The site considered here, on a bacterial SnoaL-like domain-containing protein, poses a mixed chemical problem. Its helices expose leucines and a phenylalanine, while lysines and an arginine lie alongside, so a partner must cover hydrocarbon and accommodate positive charge. The binder is a 72-residue, three-helix miniprotein. All structures and binding outcomes below are model predictions, not measurements.

Target sequence: MFVVQRGEEPPHPMTATQQLLTTFYEAFQRKDYATMQACYADTAVFNDPAFPNLNAAQVRAMWEMLIRQGKDMQLTYRVLDADETTGHAEWTATYTFSKTGRPVVNQVRSSFTFADGKIVSHTDQFDFHTWAKQALGLTGLLLGWTSFLQQKVQQTALGSLAAFMNKGQQPS

Starting binder: DDELEDFEEFLERMLKRAEDFDEDEQEELEEDFLEFLVFIASDEEELERYLRAARKVMKDLKKERERRNRRR

Binder helix 1 lies against target Leu142, Leu143 and Phe148, helix 2 runs past Arg102 and Leu136 to Thr139, and helix 3 reaches Lys152. Every substitution is in the binder, and every residue numbered above 72 is the target's. Each mutant is compared with the reference, the best design so far, initially the starting binder.

M14W+D32Y changes Met14, which rests on target Leu143, and Asp32, which pairs with Arg102, touches Gly137 and hydrogen-bonds to the Leu138 backbone. The predicted complex is less stable. No reliable binding mode emerges; added bulk or lost charge could be responsible.

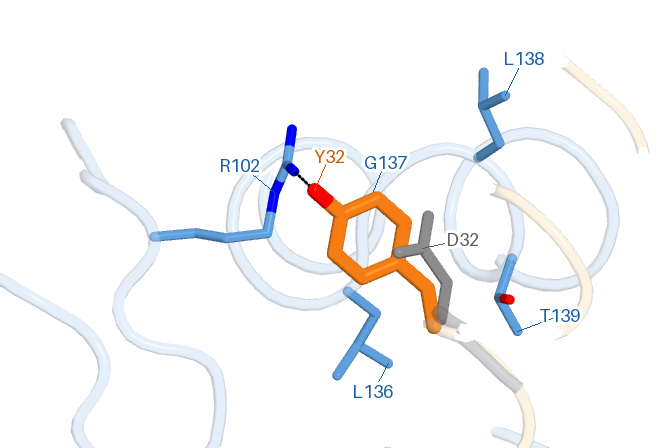
D32Y beside target Arg102 and Leu136 to Thr139, with the old side chain gray, the new one orange and target residues blue. Here and below, any dashes link polar atoms that lie close in one sampled model; a bond that most other predictions lack is treated as absent in the text.

L29Y+D32E replaces Leu29, which lies against target Leu138 and Leu142, and lengthens Asp32, the partner of Arg102. The modelled complex shows impaired binding. Its geometry is uncertain, and although the negative charge is kept, the accompanying tyrosine prevents a separate verdict on glutamate.

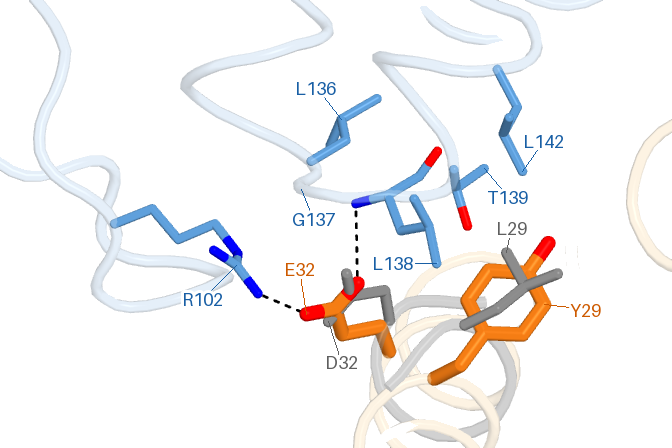
L29Y+D32E near target Arg102, Leu138 and Leu142.

L29F+I40L alters the same leucine along with Ile40, which touches target Lys152. The prediction is reduced binding. Again the binder cannot be placed with confidence. An aromatic ring may fit poorly at position 29, but neither ring has been tested alone.

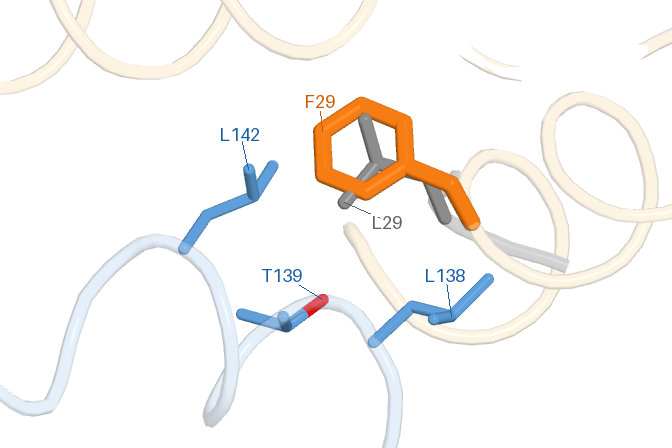
L29F near target Leu138, Thr139 and Leu142.

D32V changes only the aspartate that links target Arg102 and the Leu138 backbone. This mutant is expected to bind less strongly. No dependable pose results, plausibly because valine can form neither the salt bridge nor a side-chain hydrogen bond.

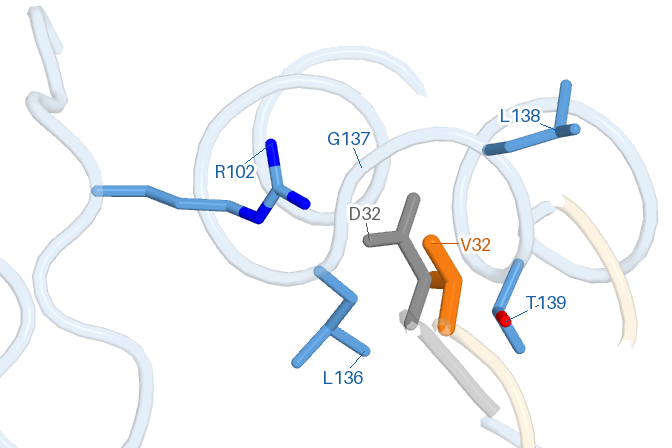
D32V beside target Arg102 and Leu136 to Thr139.

E35D+F36I affects Glu35, which touches target Thr100 and pairs with Arg102, and Phe36, which sits against Leu136, Thr139 and Leu149. With both in place, predicted binding falls. The pose is unresolved, but either smaller side chain could fall short of its partners. The starting binder remains the reference.

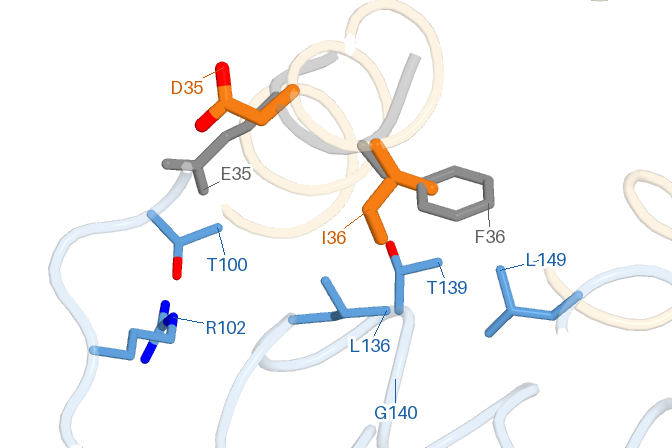
E35D+F36I near target Thr100, Arg102, Leu136, Thr139 and Leu149.

R13L+F39I replaces Arg13, which grazes target Leu143 and Thr146, and Phe39, which contacts Phe97, Lys99, Leu136 and Thr156. Against the reference, this mutant wins by a wide margin on predicted affinity, and it becomes the new reference. Leu13 settles against Leu143 and Trp145, while Ile39 retains only Lys99. Exchanging a charge for hydrocarbon beside a nonpolar patch is a plausible source of the gain, though the two effects are not separated.

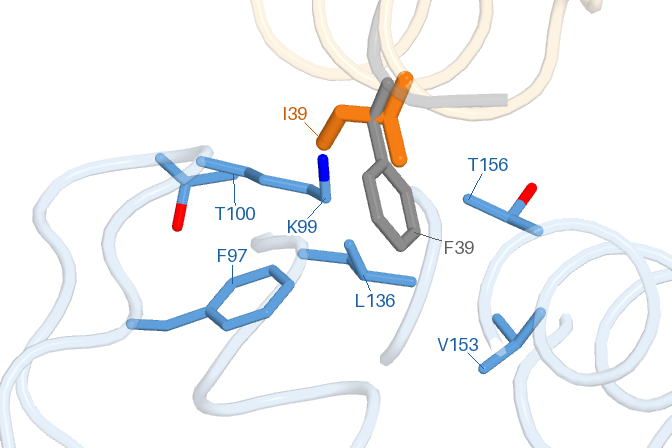
F39I near target Phe97, Lys99, Leu136 and Thr156.

M14L changes the methionine resting on target Leu143. The computed complex is more stable, and the substitution is carried forward. Leu14 reaches both Leu142 and Leu143, and its branched, less flexible side chain probably fits these leucines better.

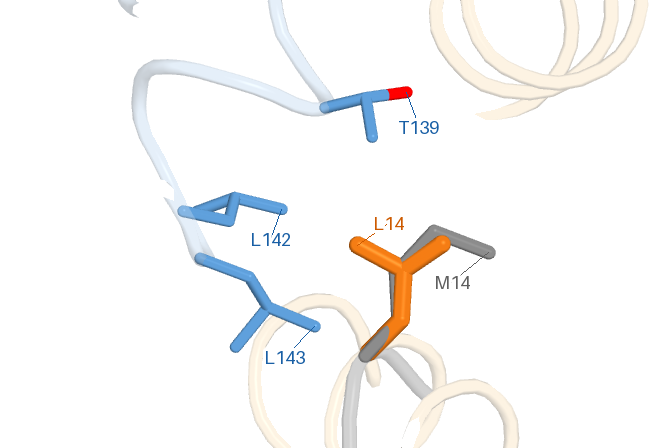
M14L beside target Thr139, Leu142 and Leu143.

E25N alters a helix 2 glutamate that only brushes target Leu138. The complex shows impaired binding in the prediction, so the reference stands. Asn25 is equally peripheral, and contacts do not explain the loss; asparagine's lower helix propensity may contribute.

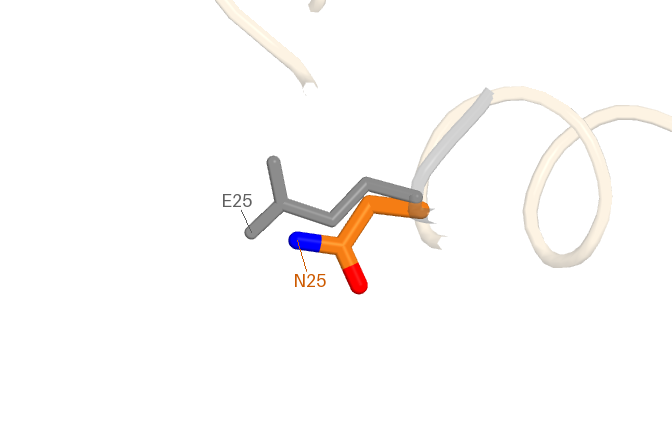
E25N, with no target residue close enough to be drawn.

D6P+L13A changes Asp6, which lies on target Phe148, and Leu13, which covers Leu143 and Trp145. The prediction is greatly reduced binding, and both are discarded. Pro6 still touches Phe148, but Ala13 keeps only Leu143, and binder Glu3 loses its salt bridge to Lys152. Proline may distort helix 1, and alanine covers less nonpolar surface; either could matter.

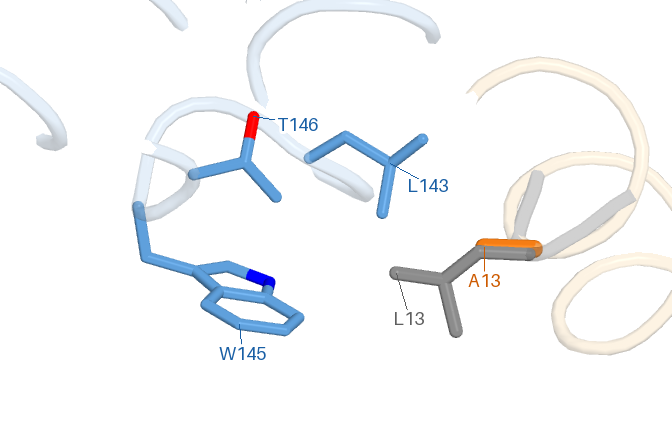
L13A near target Leu143, Trp145 and Thr146.

D24E+I40V+M58F shortens Ile40, next to target Lys152, and changes two residues with no persistent target contact. This mutant is expected to bind more strongly and becomes the reference. Val40 still touches Lys152, while Glu24 and Phe58 stay off the interface. Binder Glu46 regains its salt bridge to Lys152, which had lapsed, and Leu14 loses contact with Leu142. The restored ion pair may help, but no single substitution can be credited.

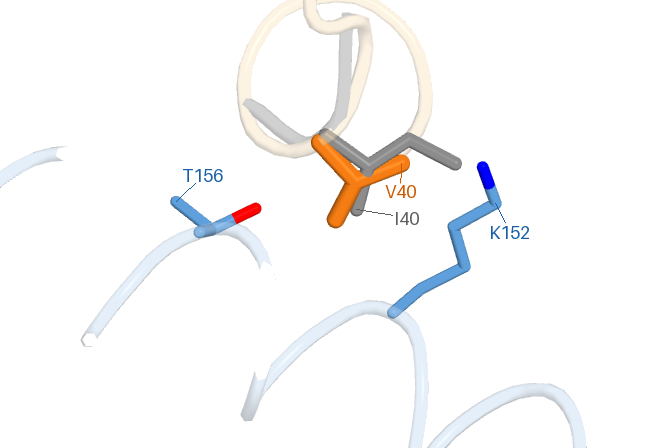
I40V near target Lys152 and Thr156.

R17A removes an arginine that lies against target Leu142 and hydrogen-bonds to its backbone. With alanine in place, predicted binding rises, and the substitution is retained. Ala17 still touches Leu142 without the hydrogen bond. A small, helix-favoring residue may suit this nonpolar surface better than a long, charged one.

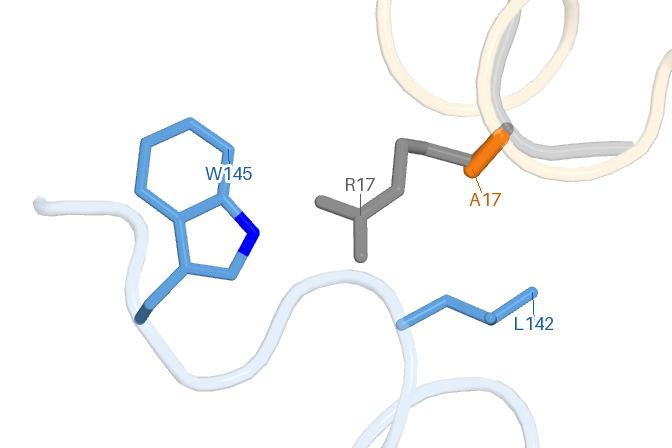
R17A near target Leu142 and Trp145.

E23K reverses the charge of a helix 2 residue with no steady partner on the target. The mutant roughly ties with the reference on predicted affinity and is not adopted. Lys23 also makes no lasting contact, which probably explains the indifference.

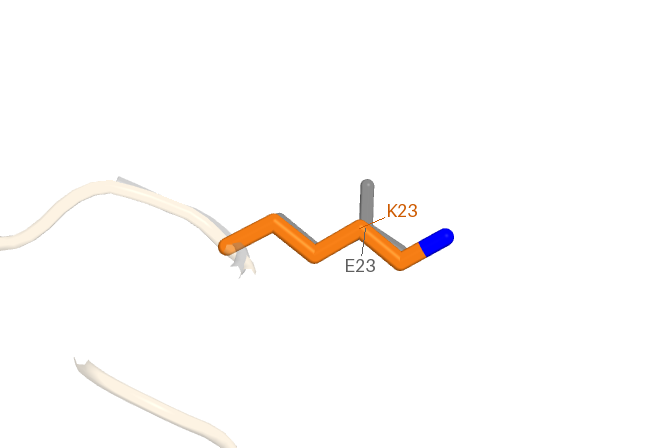
E23K, with no target residue close enough to be drawn.

F21L+E45A+Y50W changes Phe21, which rests on target Leu142, the noncontacting Glu45, and Tyr50, which hydrogen-bonds to Lys152. The modelled complex is about equally stable, leaving the reference unchanged. Leu21 only skims Leu142, Ala45 remains uninvolved, and Trp50 lies against Lys152 without the hydrogen bond. The Glu46 salt bridge disappears, while binder Phe10 gains Thr146 and Phe33 gains Leu143, so losses and gains may cancel.

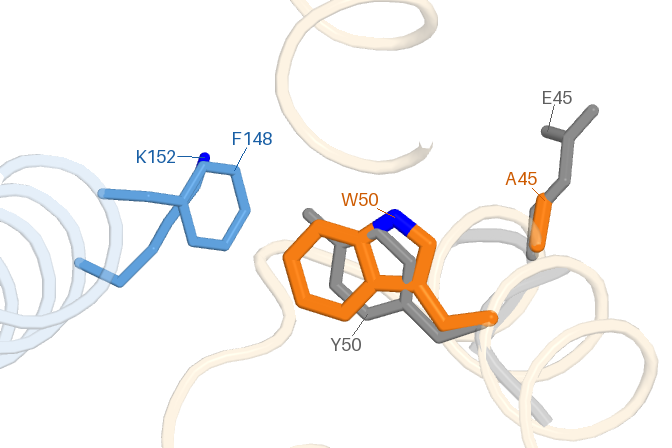
E45A+Y50W near target Phe148 and Lys152.

L14A+A17I+E28V alters the residues touching target Leu143, Leu142 and Leu138, respectively. The predicted complex shows severely impaired binding, and the mutant is dropped. Each new side chain keeps its partner, and binder Phe10, Leu13 and Phe33 even gain contacts, so the contact pattern does not explain the loss. Ala14 may underfill its space, or the β-branched Ile17 and Val28 may weaken their helices.

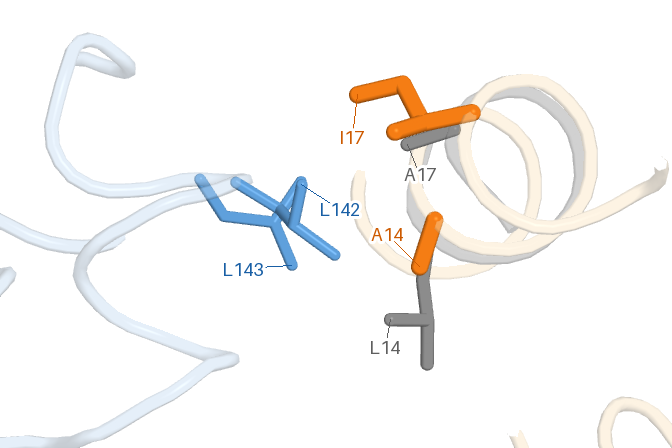
L14A+A17I beside target Leu142 and Leu143.

L4F+V57T+R72N changes residues in helix 1, helix 3 and the tail, none in steady contact with the target. The prediction is little or no effect on binding, and the reference is kept. The replacements likewise stay clear of the interface.

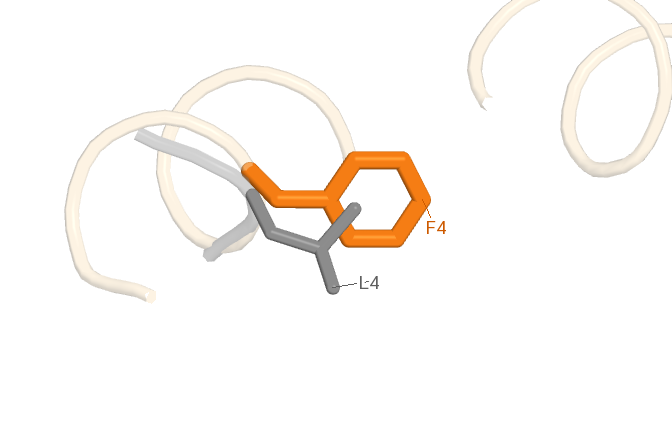
L4F, with no target residue close enough to be drawn.

E8Q+L51Q+R68N also involves only residues without lasting target contacts. This mutant is expected to bind less strongly and is set aside. The new side chains remain uninvolved, yet helix 2 contacts shift: Asp32 gains packing with target Leu138 and hydrogen bonds to Thr139, Phe33 loses its backbone hydrogen bond to Thr139, and Glu35 leaves Thr100. The effect is presumably indirect, perhaps through a polar Gln51 disturbing the binder's own packing.

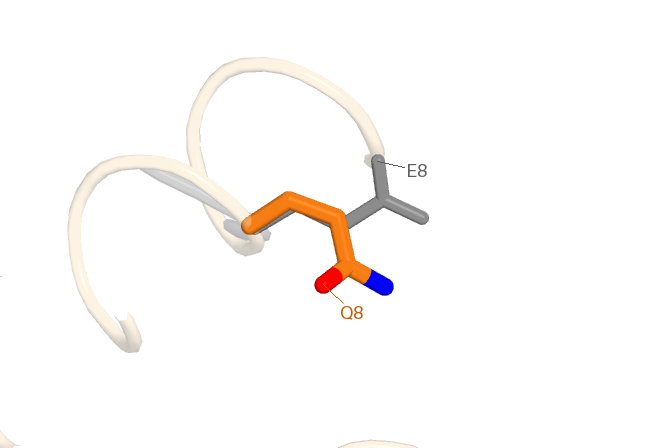
E8Q, with no target residue close enough to be drawn.

L13I+A41S+Y50W changes Leu13, now resting on target Trp145, the noncontacting loop residue Ala41, and Tyr50, hydrogen-bonded to Lys152. Predicted binding stays about level, and the reference is unchanged. Ile13 touches Leu143, Trp145 and Thr146, Ser41 finds no partner, and binder Phe33 gains Leu143. Trp50 again trades the hydrogen bond for packing, and the Glu46 salt bridge again disappears. Broader nonpolar contact may offset these polar losses.

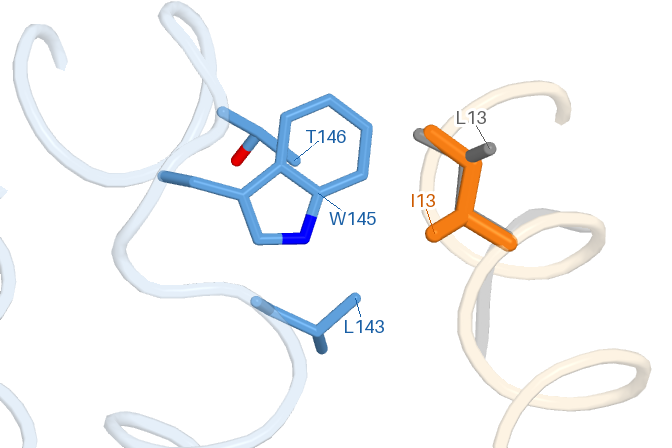
L13I near target Leu143, Trp145 and Thr146.

I39L replaces the isoleucine touching target Lys99 with its isomer. The mutant approximately ties on predicted affinity and is not carried forward. Leu39 adds Thr156, and binder Asp32 gains packing with Leu138, but either aliphatic shape appears adequate here.

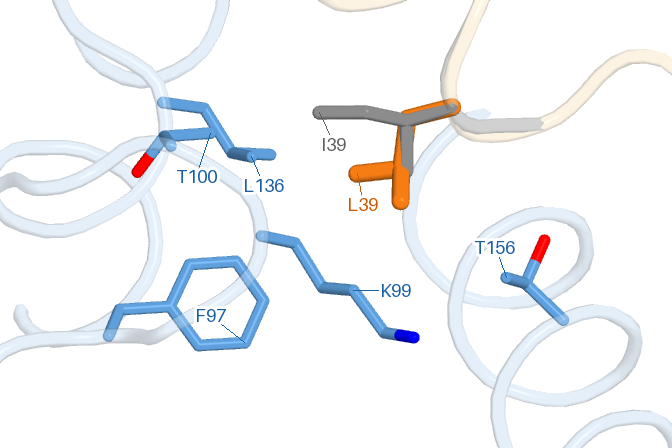
I39L near target Lys99, Leu136 and Thr156.

The best design carries R13L+M14L+R17A+D24E+F39I+I40V+M58F. It is predicted to bind far better than the starting binder, with a confidently modelled interface.

Final binder: DDELEDFEEFLELLLKAAEDFDEEEQEELEEDFLEFLVIVASDEEELERYLRAARKVFKDLKKERERRNRRR

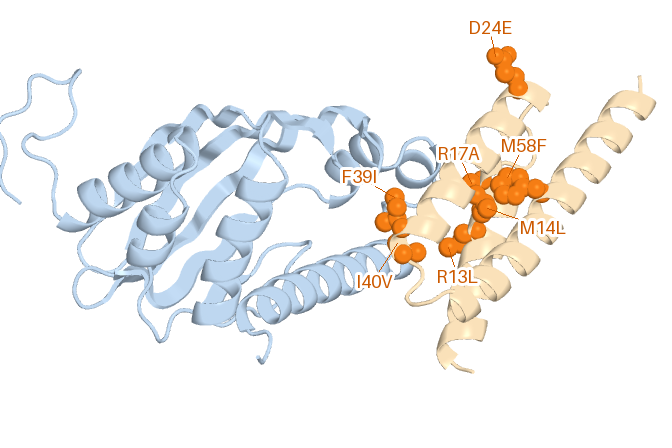
The final complex, with the target pale blue, the binder pale orange and side chains that differ from the start shown as orange spheres.

The predictions favor a nonpolar helix 1 face against target Leu142, Leu143 and Trp145: leucine or isoleucine at binder position 13, leucine at 14 and alanine at 17. Binder Phe7 and Phe10 cover Phe148, although neither was varied. On helix 2, the favored arrangement keeps Asp32 between Arg102 and the Leu138 backbone, Leu29 against Leu138 and Leu142, and Phe36 against Leu136, Thr139 and Leu149; of these, only Asp32 was tested alone. Isoleucine or leucine suffices at 39. Target Lys152 is met by binder Glu3, Val40, Glu46 and Tyr50, though the polar bonds from the last two appear exchangeable for packing.

The predictions disfavor valine at 32 and asparagine at 25. On weaker evidence from combined substitutions, they also argue against other replacements of Asp32, aromatic rings at 14 or 29, shrinking residues 13, 14, 35 or 36, and proline in helix 1. Additional contacts do not by themselves raise predicted affinity, and positions away from the interface can still lower it.